# Reading the interface of a minibinder for a bacterial EF-Ts domain

The target is a protein from a Xanthomonadales bacterium that contains the dimerisation domain of translation elongation factor EF-Ts/EF1B. The binder is a helical miniprotein of 94 residues.

Target sequence: MSRPSAPALRYREAYVHENRIGVLVEFALESEFTMRIDAFGELARQVAMQIAATDPSSLEALLEQAWLRAPERSVATHIGQVGAVLQERLEIARFIRWG

Starting binder: NNNYDNLDYAKIAKKAKEFKSILEEFKKEILKQAKSKKELKEIINSDEFKKQLKELRNEFLKGIDKDDEEYKLIKQVAMLQIYKLEEKLEELAQ

Predicted starting complex, target first:
């Protein structure tokens, strides 16, 4: 198995910083309703902004970073907390940063 | 309601579990009441069924202070849980 049972739905967030840095990040999630939840939307936006700010070398590197707005926890931990509250698997599937 | 980084996520998860238990009991009663897939479909498409779910959510939320920072997310999670229950029942009625 190339990937363990990733959630089926995809949500894509785009962020452009000062017409110079572009980010597209894709989340895997289980429910269309989750796309409408404010906490998820803010998570997606903050992840895109963190990618822009920190230029992570890989998905693994991103997940190990301190969450910029609350550095006592990692990006992975923060995503996990949001997923646990929603009782839904949330994962970053992929991203690209141009700049 | 804009700073989701500082919420007490353990509190929210606990409330989510409580409402999930309420919905599981409701699901059991619906499945016990429905004697066939056709009857299940009739029940879940009824205005009364949708009203019952809304009433369960509203009664649950009464126990939570609306000024609590976590209130809005607890409410949204409860709405998500109802959505997932409806999806599951629709699947079973097919």
């Amino acid at each position: 198995m190339s990937r363990p049972s990733a959630p089926a739905l995809r949500y894509r967030e785009a962020y452009v910083h000062e017409n110079r840095i572009g980010v597209l990040v894709e989340f895997a999630l289980e429910s269309e309703f989750t796309m409408r939840i404010d906490a998820f939307g803010e998570l997606a936006r903050q992840v895109a902004m963190q990618i822009a700010a920190t230029d992570p070398s890989s998905l693994e590197a991103l997940l190990e970073q301190a969450w910029l707005r609350a550095p006592e926890r990692s990006v992975a931990t923060h995503i996990g907390q949001v997923g646990a509250v929603l009782q839904e698997r949330l994962e970053i599937a992929r991203f690209i940063r141009w700049g | 309601n804009n700073n989701y980084d500082n919420l007490d996520y353990a509190k929210i998860a606990k409330k989510a579990k409580e409402f999930k238990s309420i919905l599981e009991e409701f699901k059991k009663e619906i499945l016990k009441q429905a004697k066939s897939k056709k009857e299940l479909k009739e029940i879940i498409n009824s205005d009364e069924f949708k009203k019952q779910l809304k009433e369960l959510r509203n009664e649950f939320l009464k126990g939570i202070d609306k000024d609590d920072e976590e209130y809005k997310l607890i409410k949204q999670v409860a709405m998500l849980q109802i959505y997932k229950l409806e999806e599951k029942l629709e699947e079973l009625a097919q």

The site spans two helical stretches of the target and their neighbouring loops. It offers nonpolar side chains (F33, I37, V85, L86) among polar and charged ones (D38, E42, R69, Q87, E88), and the binder meets it with helices 1, 2 and 5.

Every structure and binding change here is a computational prediction, not an observation. Each design is made from the best so far, the current lead, and compared with it.

## 1. Q76L, V77F and L80M

Relative to the starting binder, substituting Q to L at position 76, V to F at 77 and L to M at 80 greatly weakens the predicted association. In the lead, Q76 hydrogen-bonds to target D38, V77 rests on target V85, and L80 sits against target F33, I37 and L86. The variant cannot be placed reliably. Leucine cannot make that hydrogen bond and phenylalanine may crowd the surface, but the effects cannot be separated.

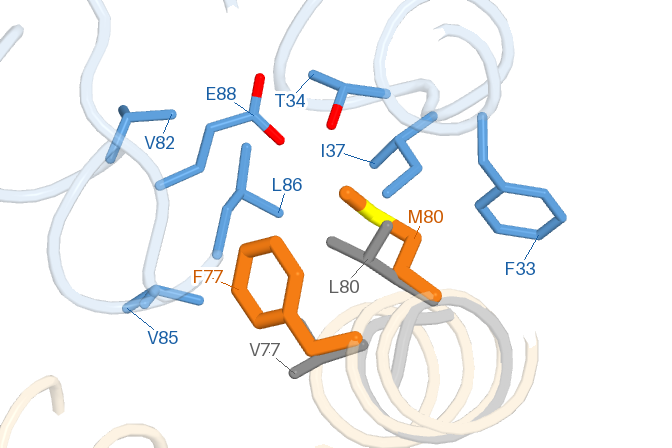
L80M and V77F, laid onto the earlier pose near target F33, I37, V85 and L86, with old side chains gray, new ones orange and target residues blue. These views use one predicted model apiece and draw its polar contacts as dashes; the text goes by what most predictions agree on, which may be fewer bonds.

## 2. L73F, L80I and K84L

With L to F at position 73, L to I at 80 and K to L at 84, modelled binding drops sharply. The lead's L73 touches target A39 and V85, while its K84 forms a salt bridge with target E88 and a hydrogen bond to the backbone of target Q87. No dependable pose emerges. Reshaping two nonpolar contacts or removing the charge could each contribute.

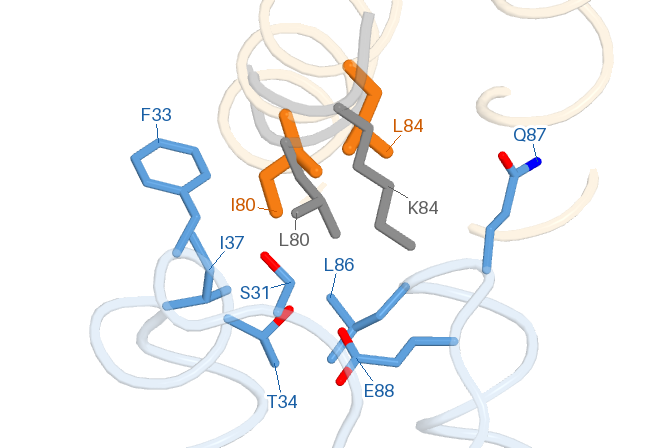
L80I and K84L near target F33, I37, L86, Q87 and E88.

## 3. L80Y

Introduced alone, L to Y at position 80 compromises predicted affinity. The leucine's contacts with target F33, I37 and L86 give way to an uncertain pose. A rigid ring with a polar tip probably fits this nonpolar patch poorly.

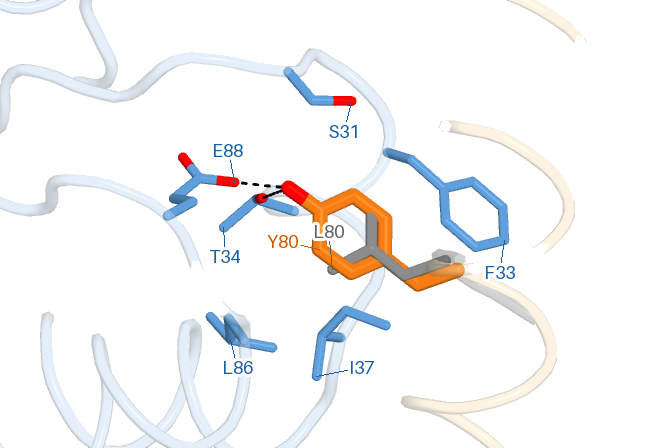
L80Y near target F33, I37 and L86.

## 4. K51N

The variant with K to N at position 51 keeps about the same predicted affinity. Neither residue makes a lasting target contact from helix 4, which likely explains the indifference. Binder K20 gains a contact with target Q87, without evident benefit. The starting binder remains the current lead.

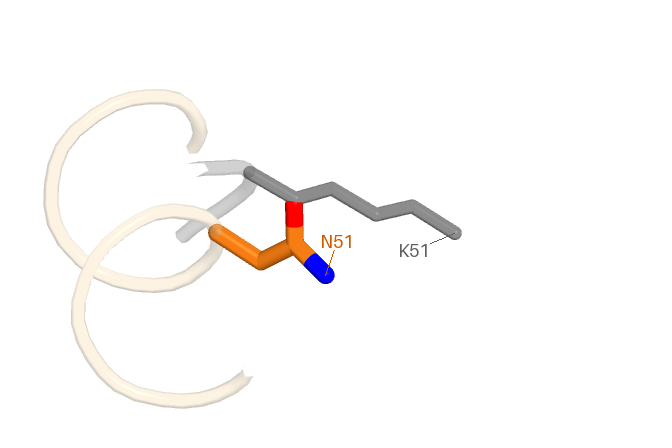
K51N, with no target residue close enough to draw.

## 5. Q81H

Given Q to H at position 81, the binder is expected to bind more strongly. The glutamine hydrogen-bonds to target Q87; the histidine lies against Q87 and bonds to the backbone of target L86 instead. A ring that both packs and hydrogen-bonds seems to suit this edge of the site.

Elsewhere, binder A13 and V77 pick up target A84 and L86, respectively, and binder K84 trades its bond to the Q87 backbone for a salt bridge with target E30. This design becomes the current lead.

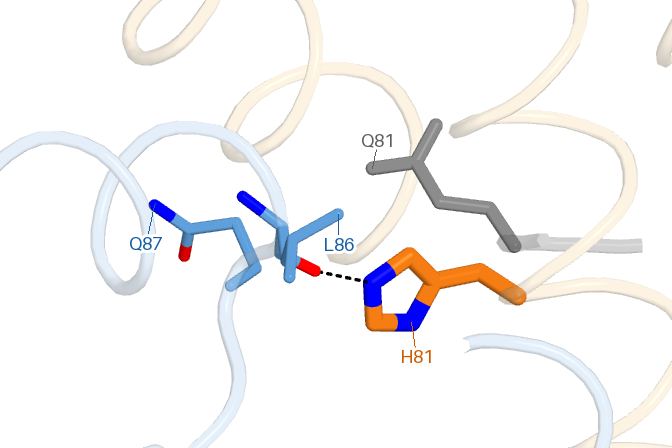
Q81H beside target L86 and Q87.

## 6. L80I

Substituting L to I at position 80 is predicted to leave the binder far less able to bind. The lead's leucine touches target F33, I37, L86 and E88, whereas the isoleucine variant finds no convincing pose. The two residues are isomers, but isoleucine branches closer to the backbone and favors helices less. Together with the tyrosine result, this suggests that leucine's particular shape matters.

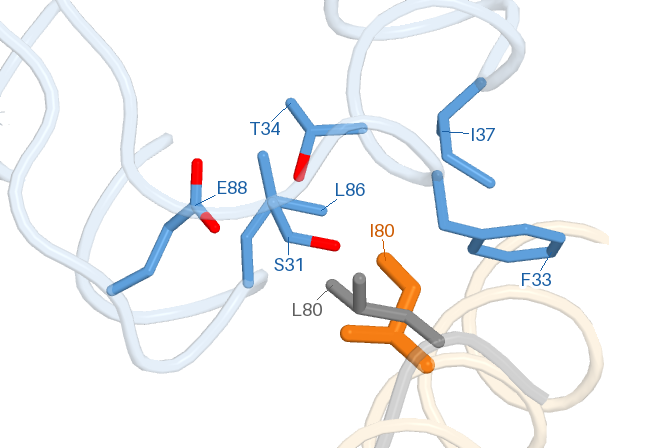
L80I near target F33, I37, L86 and E88.

## 7. Y9F

Relative to the current lead, Y to F at position 9 leaves the predicted association essentially unaltered. Both rings lie against target H78, Q81, V82 and V85, so the hydroxyl appears dispensable. The lead keeps its tyrosine.

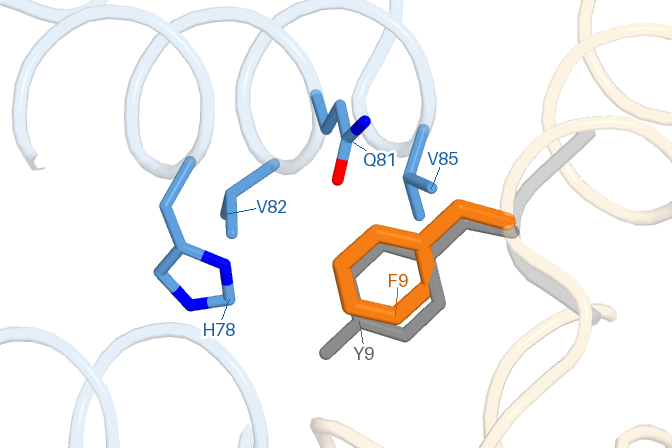
Y9F against target H78, Q81, V82 and V85.

## 8. Y4H

With Y to H at position 4, modelled binding holds steady. Histidine retains the tyrosine's contacts with target D38, A39 and E42 and adds a hydrogen bond to E42, while binder K20 reaches target Q87. The new bond may simply replace one to water, bringing little net gain. The substitution is not kept.

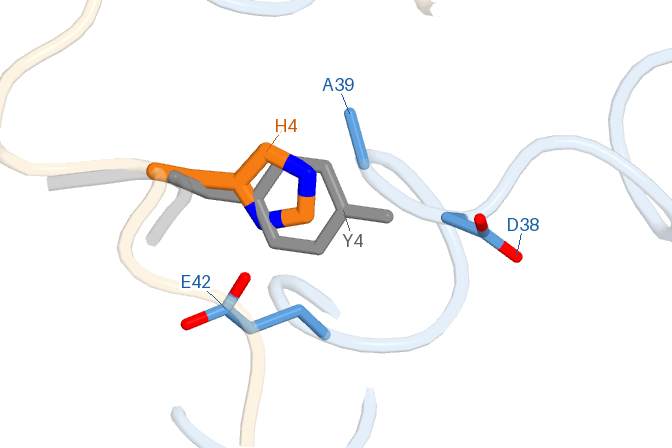
Y4H beside target D38, A39 and E42.

## 9. K17L, K72R and Y83I

Introduced together, K to L at position 17, K to R at 72 and Y to I at 83 severely compromise predicted affinity. In the lead, K17 touches target Q87, K72 pairs with target D38, and Y83 leans on target F33. The variant has no trustworthy pose, so although arginine preserves the charge, no substitution can be cleared or blamed.

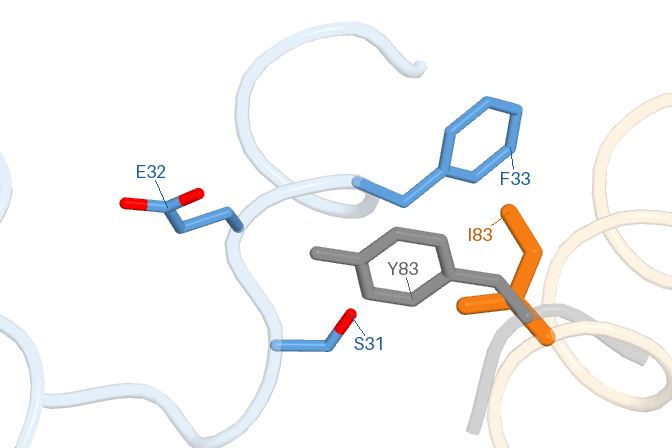
Y83I near target S31, E32 and F33.

## 10. K20E

The variant with K to E at position 20 loses much of its predicted affinity. The lysine, on helix 2, only grazes target Q87, yet with glutamate the complex cannot be modelled reliably. Charge reversal near target E88 might be unfavorable, but so faint a contact does not explain the loss.

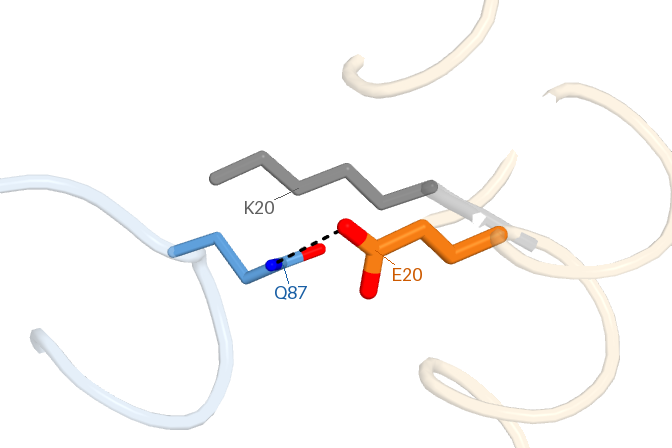
K20E near target Q87.

## 11. K20N

Given K to N at position 20, the binder is expected to bind far less strongly. The marginal contact with target Q87 again gives way to an unresolved pose. Asparagine is neutral, so repulsion cannot account for both results. Lysine's length or positive charge may be what counts.

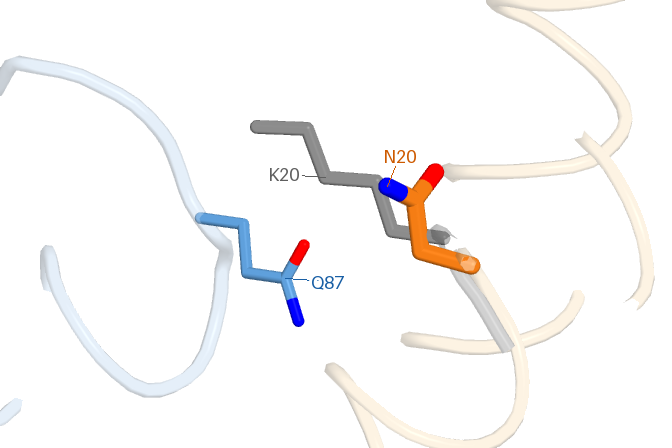
K20N near target Q87.

## 12. A16S

Substituting A to S at position 16 is predicted to leave the binder better able to bind. Alanine merely brushes target V85 and Q87. Serine settles against V85 and hydrogen-bonds to its backbone, plausibly supplying a polar partner where there is little room.

Binder D5, A13 and K20 gain contacts with target R73, V85 and Q87, respectively, while binder Y9, V77 and M79 lose theirs with target V82, L86 and F33. This design, carrying H81 and S16, becomes the current lead.

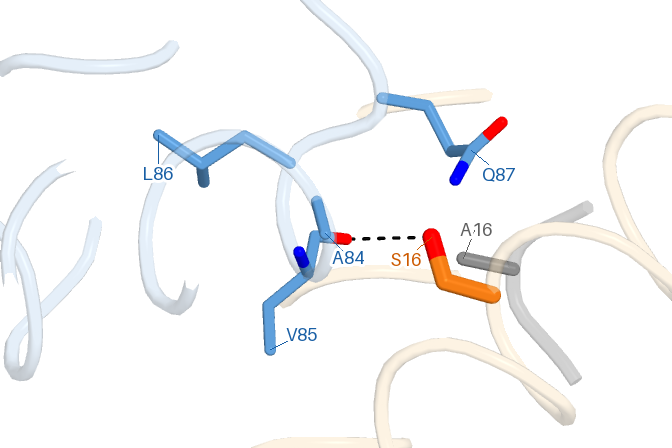
A16S beside target A84, V85, L86 and Q87.

## 13. I12P, S16A and K27E

Relative to the current lead, I to P at position 12, S to A at 16 and K to E at 27 greatly weaken the predicted association. Proline still touches target V85, as isoleucine does, and neither residue at 27 holds a target contact. Alanine gives up the bond to the V85 backbone, undoing the gain of design 12.

Proline may also distort helix 2. Consistent with a shift, binder Y9 exchanges target H78 for V82 and binder K17 leaves target Q87.

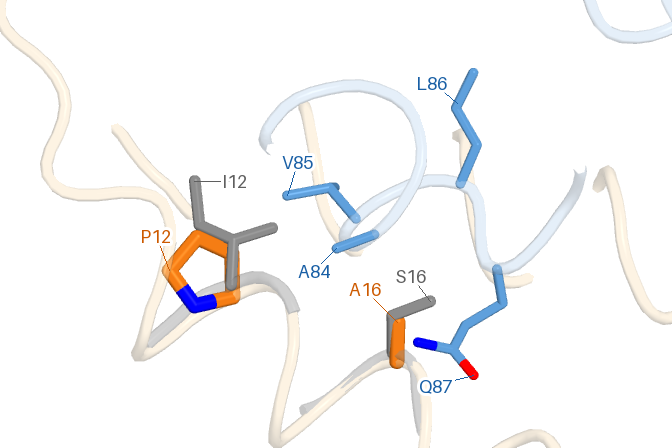
S16A and I12P near target A84, V85, L86 and Q87.

## 14. N3R, K17R and V77R

With N to R at position 3, K to R at 17 and V to R at 77, modelled binding falls steeply. The lead's N3 skims target R69, its K17 meets target Q87, and its V77 rests on target V85. No reliable pose remains. A long, charged side chain against nonpolar V85 is a reasonable suspect, though it is not tested alone.

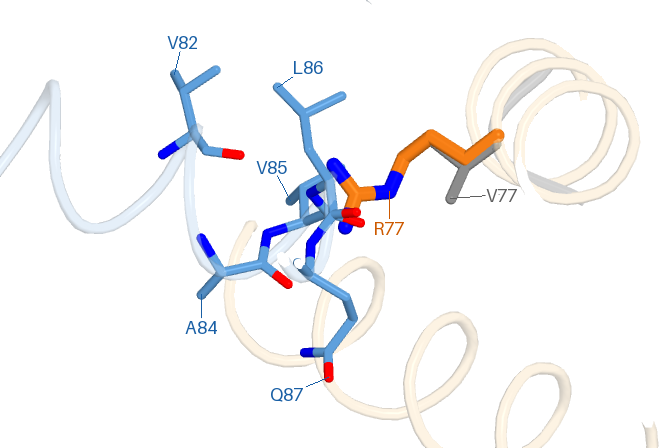
V77R, laid onto the earlier pose near target V82, V85 and L86.

## 15. Y83D

Introduced alone, Y to D at position 83 roughly conserves predicted affinity. Aspartate still touches target F33 and adds a salt bridge with target R36. The ion pair may offset the loss of the ring's broad surface. The lead is unchanged.

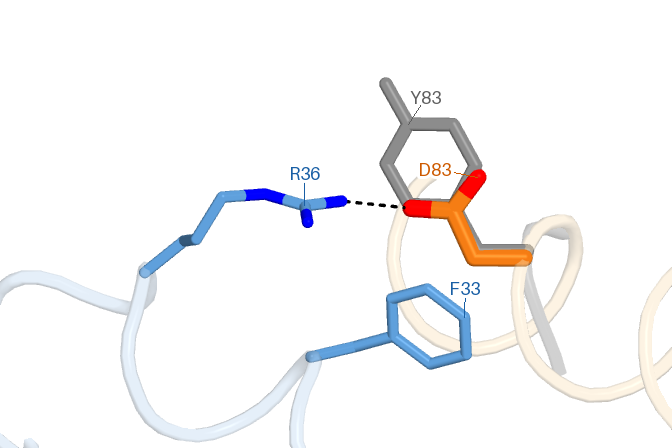
Y83D beside target F33 and R36.

## 16. K20A

The variant with K to A at position 20 loses predicted affinity. In this lead the lysine lies against target Q87, which alanine does not reach. Binder Q76 and L80 gain contact with target I37, and binder M79 with target F33, while binder E87 moves away from target E32 and F33. These shifts do not compensate. All three replacements at 20 are shorter and lack the positive charge, so either property could matter.

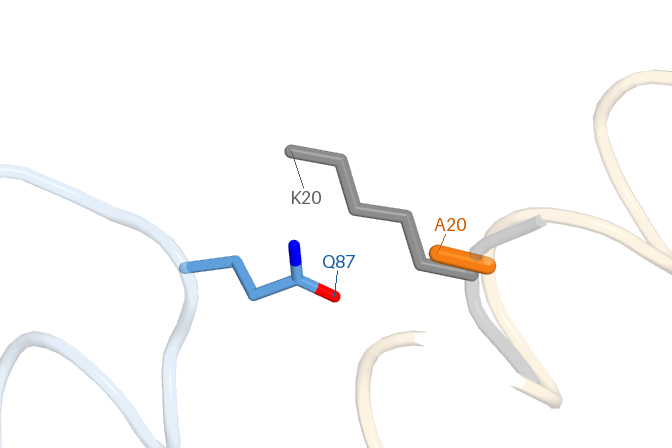
K20A near target Q87.

## 17. N3D, Y83W and E87A

Given N to D at position 3, Y to W at 83 and E to A at 87, the binder is expected to bind more strongly. Position 3 goes from skimming target R69 to no lasting contact. Tryptophan keeps the contact with target F33 and extends to target R36. Alanine still touches F33 but removes a negative charge close to target E32, and binder L80 regains target I37.

Broader packing and relieved repulsion are both plausible causes, though neither is isolated. This design becomes the current lead.

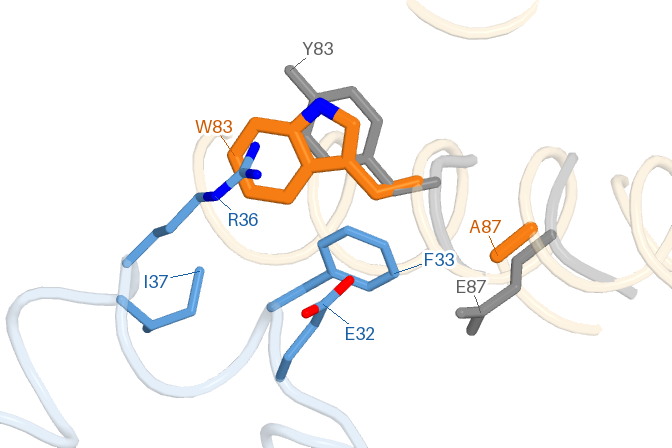
Y83W and E87A near target E32, F33, R36 and I37.

## 18. Y9R, K17M and L80I

Substituting Y to R at position 9, K to M at 17 and L to I at 80 is predicted to leave the binder far less able to bind. The lead's Y9 covers target H78, Q81 and V85, its K17 touches target Q87, and its L80 meets target F33, I37 and L86. The variant cannot be positioned with confidence. L80I could suffice, given design 6, so little can be concluded about the other two.

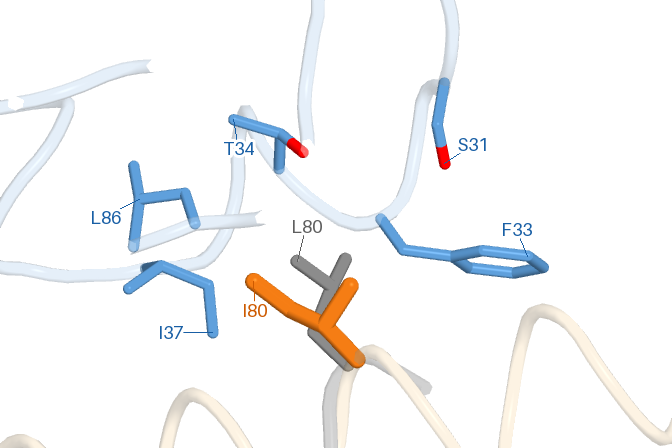
L80I near target F33, I37 and L86.

## What this target wants from a binder

The best overall is design 17, carrying N3D, A16S, Q81H, Y83W and E87A. It is predicted to bind far better than the starting binder, with a confidently modelled interface.

Final binder: NNDYDNLDYAKIAKKSKEFKSILEEFKKEILKQAKSKKELKEIINSDEFKKQLKELRNEFLKGIDKDDEEYKLIKQVAMLHIWKLEAKLEELAQ

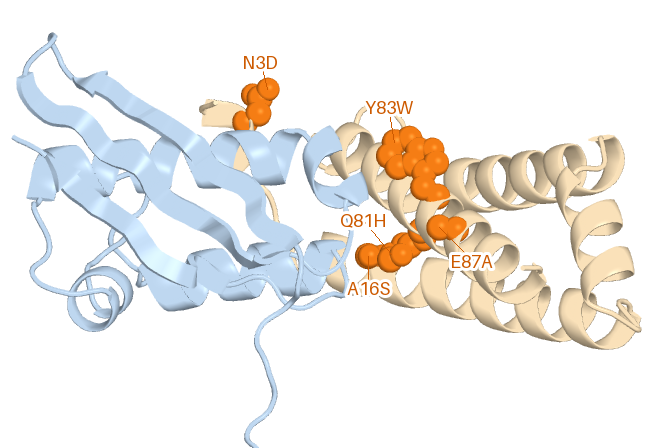
The final complex, with the target pale blue, the binder pale orange and side chains that differ from the start as orange spheres.

The predictions favor a nonpolar centre, with leucine at binder position 80 against target F33, I37 and L86. Binder I12, L73 and V77 surround target V85, though they are changed only in combinations. Tyrosine and phenylalanine serve about equally at position 9, as do tyrosine and histidine at 4.

Around that centre, they favor serine at 16 beside the backbone of target V85, and histidine at 81 and lysine at 20 against target Q87. Binder D5, K72, Q76 and K84 retain polar links to target R69, D38 and E88. Near target F33, tryptophan at 83 and alanine at 87 are favored as part of a set that includes aspartate at 3.

The predictions argue against isoleucine or tyrosine at 80 and against glutamate, asparagine or alanine at 20. With less certainty, they also discourage proline at 12, bulky or charged residues at 77, and an acidic side chain beside target E32.